The starting design is an antibody Fv directed at proteasome assembly chaperone 3 from Unionidae mussels, or possibly one domain of that protein.

Target sequence: MAAPKDLCDLSPSSFPVKNNRIAVEVNSHKTELVCCKFEDRIFCIVTQYQKLGMLVDVTRENVLEETDTATPSYSTRVLLGKDEPMTHVLAKTLVSKLDVHKPIILAMALKDTAPSSVKKLAEYLTQLVST

Starting design: VH: EVQLQESGPSLVKPSQTLSLTCSVTGDSITSHDWSWIRKFPGNKLEYMGYISSGGRTYYHPSLKSRISITRDTSKNQYYLQLNSVTTEDTATYYCASDETEVWGAGTTVTVSS VL: DIVLTQSPATLSVTPGDSVSLSCRASQSVEYDLHWYQQKSHESPRLLIKYIFFSMSGIPSRFSGSGSGTDFTLSINSVETEDFGMYFCQQSYKRPLTFGGGTKLEIK

Computed backbone of the complex, before any changes:
Amino acid sequence: MAAPKDLCDLSPSSFPVKNNRIAVEVNSHKTELVCCKFEDRIFCIVTQYQKLGMLVDVTRENVLEETDTATPSYSTRVLLGKDEPMTHVLAKTLVSKLDVHKPIILAMALKDTAPSSVKKLAEYLTQLVST
Amino acid sequence: EVQLQESGPSLVKPSQTLSLTCSVTGDSITSHDWSWIRKFPGNKLEYMGYISSGGRTYYHPSLKSRISITRDTSKNQYYLQLNSVTTEDTATYYCASDETEVWGAGTTVTVSS
Amino acid sequence: DIVLTQSPATLSVTPGDSVSLSCRASQSVEYDLHWYQQKSHESPRLLIKYIFFSMSGIPSRFSGSGSGTDFTLSINSVETEDFGMYFCQQSYKRPLTFGGGTKLEIK
């Protein structure tokens, strides 16, 4: 039996939480973005095909302790995959424009890590999460 | 492409209010966070505060009593007001987009009698 | 407030030299350390975001490294266009702060 090719094969109608998905092409790399909103966290997937990749726990530092919100500060912790500086940088860049009050679990599998490409993906992710 | 341009007076008297405008082109002002940064004589940079895409503000604690950042979405502009200025507020003032990625050209403001 | 200490304050070099500029944080800023260049009569320009993530159009001779509290901007084979001020900036905690800068000047 072949392994599932698409880790996002779960039907939205059969899943107990709201989710959104979009497929885009950035710098000639087809990319799939998925956002699943849970009661206590948000699960995001950004993949350029074939695997779920790395899992990174992203938590907003000190946002709930201040009035009238400043720029969010995010901490990152690698849950699965290699814990390398680039992993944290990519995760922070992808979530840099999100304004959410829940912890984020980010699954990312990127072939194209050029800054302009990653920033464009962050824009798509922000739009997807805001829906 | 986002572009920013500061405008306002180059000379302000002590105790008056400094008012600057940042004009934004290339994107909607509601799509980003917008900052004010200043550079003092001697090359010291200070992050003054911002207005978020949703209209919320953050101010540097040392300025909180006399700073105001506002915006006008119909003009695609945002503004700095700094009350009760002193000669210590002499600086080049910059507007900038999200996390200081795109900067305006800067405008030099001198506070003197 | 997180204090960023840049050293040296001034660095005098001959074009072609390779140099390293230091930024030291008073507490960990994780990966939220960015580098700016400001040439005479110009606004600051973001060179490197998140320690080592070079912005589009930045020459490959610029690179960043470090972690936690100690960070370095390296310029391999300085060119005459590279002279100016260099600032580090942290975005880990409010207030956002800049280092005092390093002036890179011709020897």

All structures and outcomes here are computed predictions, not measurements. Residues are numbered sequentially along each chain, not by an antibody numbering scheme.

The light chain lays the aromatic residues Y31, Y50, F52 and F53 against a target helix running from P85 past T93, with F53 also reaching target P115. Light E30 and D32 form salt bridges with target K92, while light Y92 and R94 meet the target stretch from A70 to S73. On the heavy chain, Y50 rests on target T71, and D98 and E101 pair with target K97 and K119, respectively.

## Trial 1: Light 92

Light Y92R replaces a CDR-L3 tyrosine whose backbone hydrogen-bonds to target S73. The variant ranks better and becomes the working design.

The arginine hydrogen-bonds to target S75, and light D32 gains a hydrogen bond to target S73. A long hydrogen-bond donor seems to suit this polar strand edge, enough to offset its closeness to the positive charge of target K92.

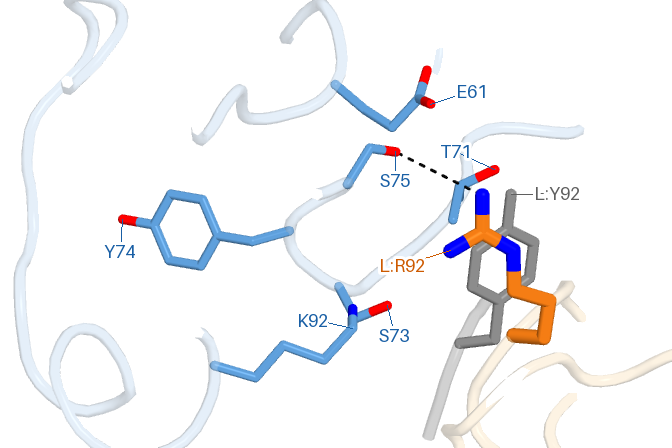
Light Y92R near target E61, S73, S75 and K92, with the old side chain in gray, the new one in orange and target residues in blue. Dashes in these pictures mark polar contacts in a single prediction; the text follows the consensus of the predictions, so the two can differ.

## Trial 2: Light 31 and 52

Light Y31R/F52W changes two rings on the target helix: Y31 lies against P85, H88, V89 and K92, and F52 against P85, M86 and V89. The pair ranks far worse and is dropped.

The model cannot place this variant reliably, so there are no new contacts to read. Arginine may be repelled by target K92, or tryptophan may be too bulky, but the effects cannot be separated.

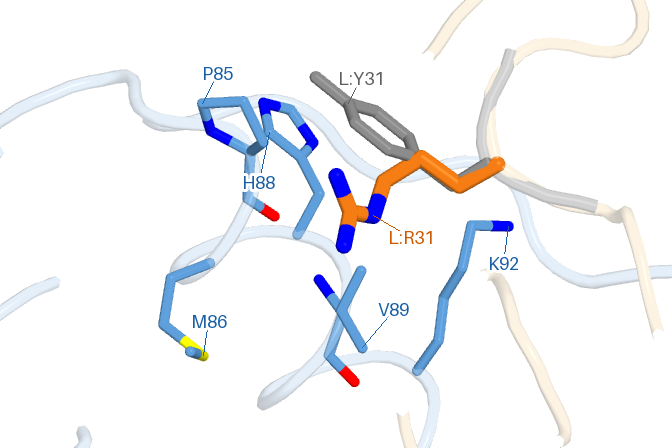
Light Y31R, laid onto the earlier design's pose, with target P85, H88, V89 and K92.

## Trial 3: Heavy 53, light 50 and 93

Heavy S53K comes with light Y50E/K93L. Heavy S53 only grazes target D99, light Y50 sits on target V89 and K92, and light K93 has no lasting contact. This combination ranks far worse, leaving the working design unchanged.

Again the binding mode is uncertain. Light Y50 has the most contact to lose, and glutamate is a poor partner for a valine surface, which makes Y50E a plausible but unproven cause.

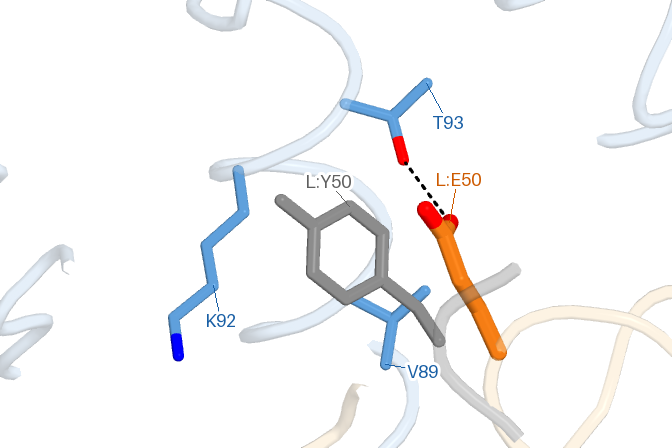
Light Y50E beside target V89, K92 and T93.

## Trial 4: Heavy 52 and 57, light 93

Heavy S52N/T57I and light K93R alter three residues that make no consistent contact with the target. Together they rank better, and all three are carried forward.

Heavy N52 now hydrogen-bonds to target D99, and heavy R56 settles against the same aspartate. Heavy I57 and light R93 still make no stable contact. Asparagine's amide reaches farther than serine's hydroxyl, so a new CDR-H2 foothold is the likeliest explanation, although S52N is not tested alone.

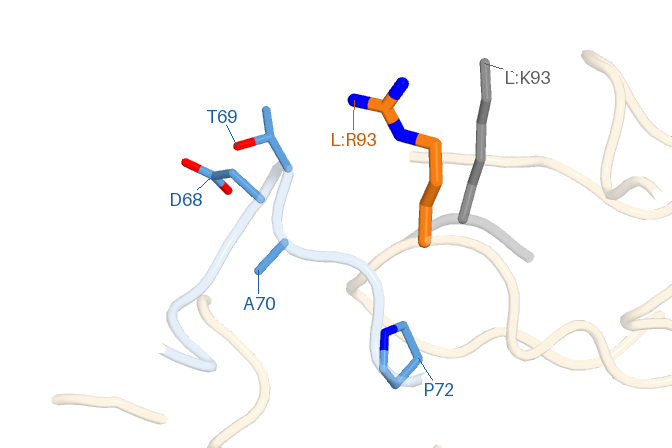
Light K93R with target D68, T69, A70 and P72.

## Trial 5: Light 32, 50 and 53

In light D32P/Y50V/F53W, the outgoing D32 bonds to target S73 and K92, Y50 covers V89 and K92, and F53 touches V89, T93 and P115. The result ranks worse and is set aside.

The Fv shifts. Light W53 spreads over more of the target, including M86, L90 and V118, but P32 loses the aspartate's bonds and V50 reaches only V89. Heavy N52 and R56 also let go of target D99. These losses probably outweigh whatever the larger ring adds.

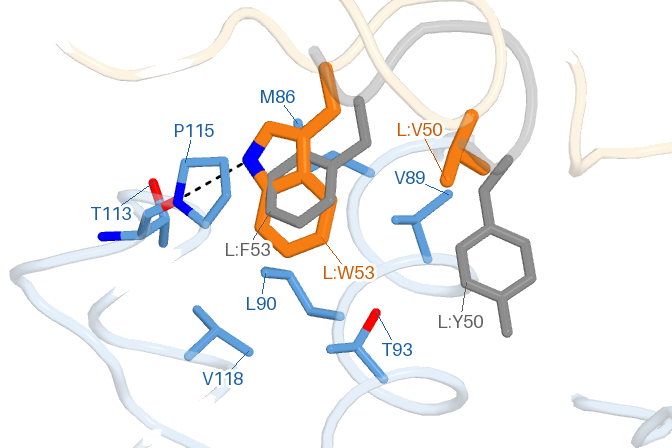
Light F53W and Y50V among target M86, V89, L90, T93, P115 and V118.

## Trial 6: Light 50

Light Y50S, on its own, removes the ring that lies across target V89 and K92. It ranks far worse than the working design and is discarded.

No dependable pose emerges. Because nothing else changes, this is direct evidence that the prediction relies on light Y50. Serine is presumably too small and polar to cover the valine and the lysine's hydrocarbon stem, a reading consistent with the earlier glutamate and valine variants.

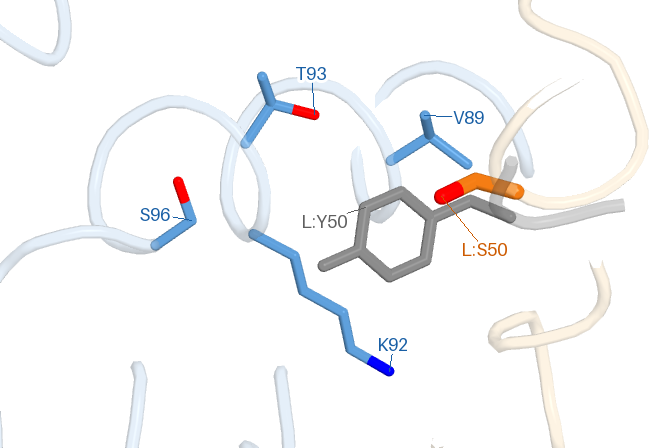
Light Y50S facing target V89, K92, T93 and S96.

## Trial 7: Light 53 and 94

Light F53W/R94G changes the phenylalanine on target V89, T93 and P115, along with an arginine that by now only brushes target L64 and D68 to A70. The variant ranks better and takes over as the working design.

Light W53 keeps those contacts and adds target M86, L90 and V118, spanning a largely hydrophobic patch between two helices. G94 has no regular partner. As the Fv repositions, heavy Y58 meets target T69 and heavy D98 pairs with target K119, while light Y31 leaves target K92.

The larger ring probably helps, though removing the arginine may also allow the shift. The tryptophan's presence here suggests that the setback in trial 5 came from its companions.

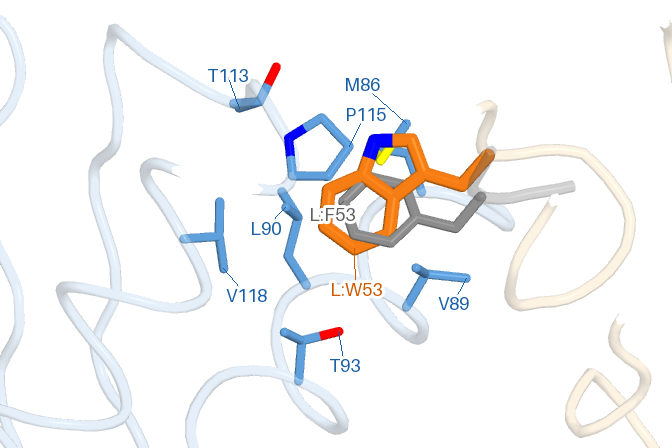
Light F53W with target M86, V89, L90, T93, P115 and V118.

## Trial 8: Light 53 and 92

Light W53I/R92Q revisits two adopted positions. W53 covers the patch between the helices, and R92 now forms a salt bridge with target E61 and hydrogen bonds to S73, S75 and the backbone of Y74. A worse ranking follows, so both residues stay.

Isoleucine retains target M86, V89 and P115 but misses L90, T93 and V118. Glutamine still bonds to S73 and S75 but loses E61 and Y74. Heavy D98 also parts from target K119. Reduced hydrophobic coverage and lost charge pairing could each contribute.

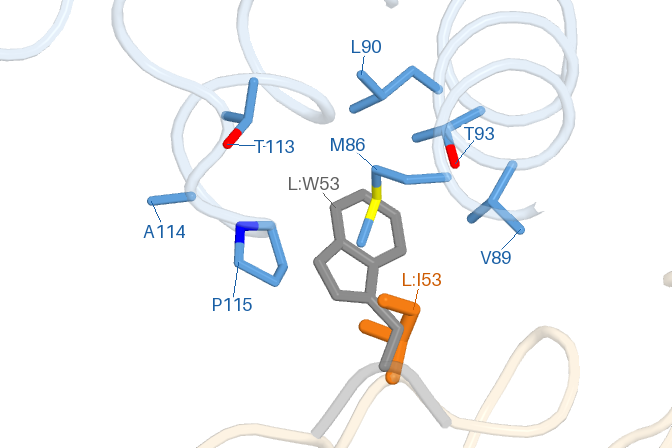
Light W53I with target M86, V89, L90, T93 and P115.

## Trial 9: Heavy 53 and 54

Heavy S53L/G54H enlarges two small CDR-H2 residues, neither in steady touch with the target. This design ranks better, and both substitutions are kept.

Heavy L53 leans on target K97. Heavy H54 hydrogen-bonds to the backbone of target K97 and L98 and rests against D99. Leucine suits the nonpolar part of a lysine, and histidine can bond to exposed loop backbone, so the pair likely extends the interface without giving up existing bonds.

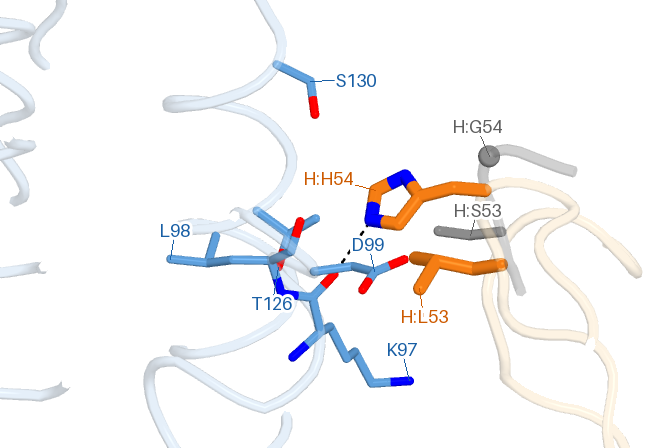
Heavy G54H and S53L beside target K97, L98 and D99.

## Trial 10: Heavy 31 and 99

Heavy S31G/E99D replaces a serine whose backbone hydrogen-bonds to target K97 and a glutamate that skims target S96. The ranking is about the same, and the pair is not adopted.

Heavy D99 forms a salt bridge with target K97, while G31 loses the serine's contact. One interaction with that lysine may simply compensate for the other.

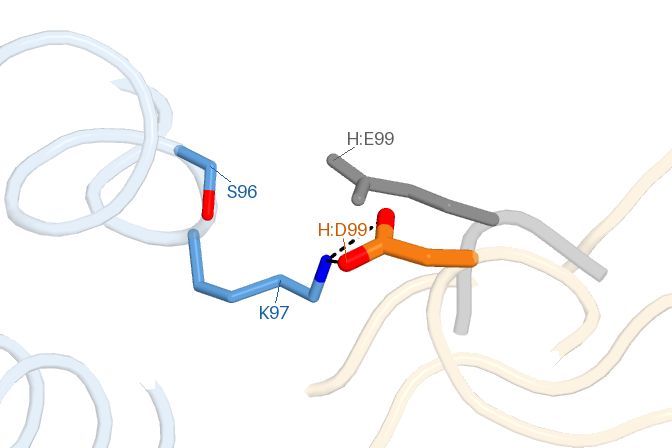
Heavy E99D near target S96 and K97.

## Trial 11: Heavy 32, 99 and 100

Heavy H32D/E99D/T100G involves residues with little direct contact: H32 is just within reach of target K97 and E123, E99 of target S96, and T100 holds nothing consistently. The variant ranks about level with the working design, which stands.

Heavy D32 pairs with target K97 and K119, and heavy D99 with K119, but heavy D98 loses its bridges to both lysines. The new acids appear to take over an existing job.

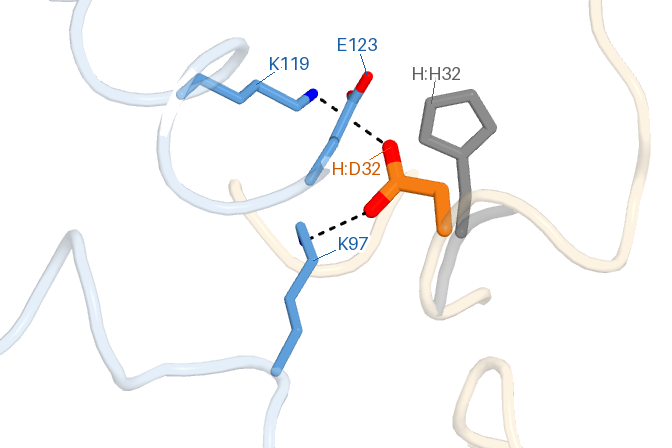
Heavy H32D with target K97, K119 and E123.

## Trial 12: Light 31, 52 and 92

Light Y31D/F52M/R92S replaces Y31 on target P85 and H88, F52 on P85, M86 and V89, and R92 with its bonds to E61, S73 and Y74. It ranks far worse and goes no further.

Light D31 gains a salt bridge with target K92 but gives up the ring's packing. M52 misses V89, and S92 hardly reaches S73. Several CDR-H2 contacts disappear too. A new charge pair apparently cannot repay such widespread losses.

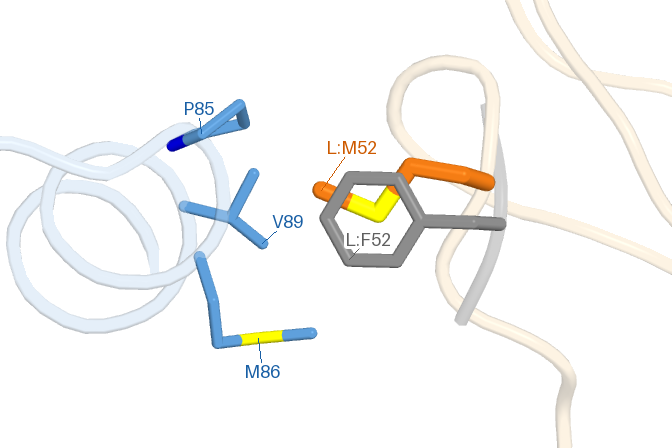
Light F52M against target P85, M86 and V89.

## Trial 13: Heavy 32 and 99

Heavy H32D/E99D keeps heavy T100 this time, changing only the histidine at the fringe of target K97 and E123 and the glutamate beside target S96. The ranking is essentially unchanged, as is the working design.

Heavy D32 again bridges target K97 and K119 but lies near the negative E123. Heavy D99 finds no stable partner, and heavy E101 stops packing against target K119. Extra acid seems to offer little where the lysines already have partners.

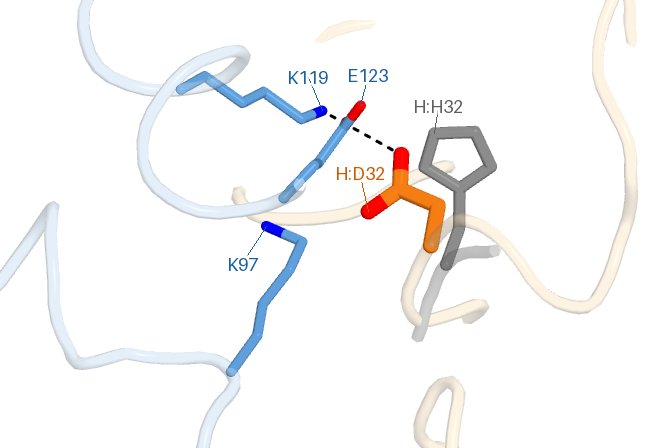
Heavy H32D among target K97, K119 and E123.

## Trial 14: Light 52 and 93

Light F52L/R93N changes the ring on target P85, M86 and V89 and an arginine in marginal contact with target E61. The pair ranks worse and is left behind.

Light L52 only grazes P85 and M86, N93 makes a faint contact with target T71, and heavy Y58 loses target P72. Leucine probably covers this surface less well than a flat ring, although R93N may share the responsibility.

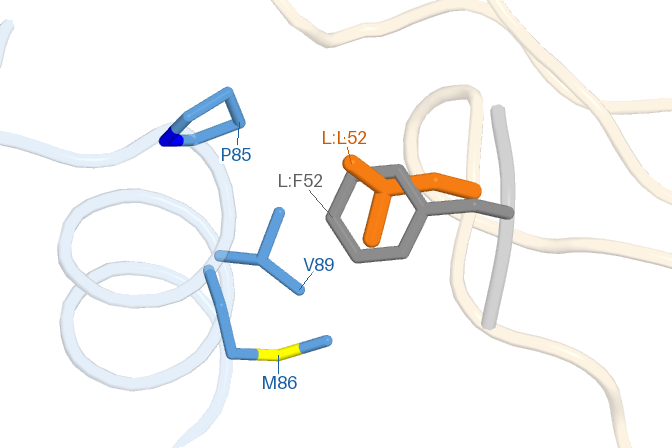
Light F52L with target P85, M86 and V89.

## The final design

The best design is the one from trial 9, carrying heavy S52N/S53L/G54H/T57I and light F53W/Y92R/K93R/R94G. It ranks far better than the start, and its interface is predicted with confidence.

Final design: VH: EVQLQESGPSLVKPSQTLSLTCSVTGDSITSHDWSWIRKFPGNKLEYMGYINLHGRIYYHPSLKSRISITRDTSKNQYYLQLNSVTTEDTATYYCASDETEVWGAGTTVTVSS VL: DIVLTQSPATLSVTPGDSVSLSCRASQSVEYDLHWYQQKSHESPRLLIKYIFWSMSGIPSRFSGSGSGTDFTLSINSVETEDFGMYFCQQSRRGPLTFGGGTKLEIK

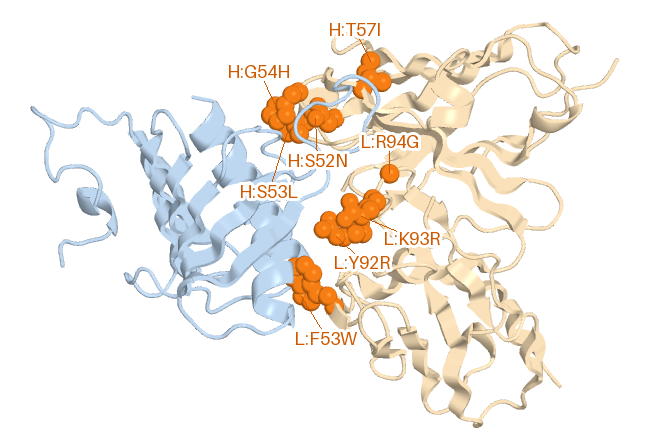
The final complex, with the target in pale blue, the binder in pale orange and side chains that differ from the start as orange spheres.

## What this target wants

The predictions favor aromatic coverage of the target helix from P85 to T93: tyrosines at light 31 and 50, phenylalanine at light 52, and tryptophan at light 53 reaching toward target P115 and V118. The evidence is firmest for light Y50, since the other rings change only alongside further substitutions.

Around this core, they favor arginine at light 92 for target E61 and the S73 region, and acids at light 30 and 32 for target K92. In CDR-H2, N52, L53 and H54 join R56 and Y58 in holding the target loop from K97 to D99, with Y58 also lying along T69 to P72. Heavy D98 and E101 appear sufficient for target K97 and K119, as more acids nearby bring no predicted gain.

The changes to avoid, on these predictions, are those that swap the light-chain rings for smaller or charged side chains, or strip light D32 and R92 of their polar contacts.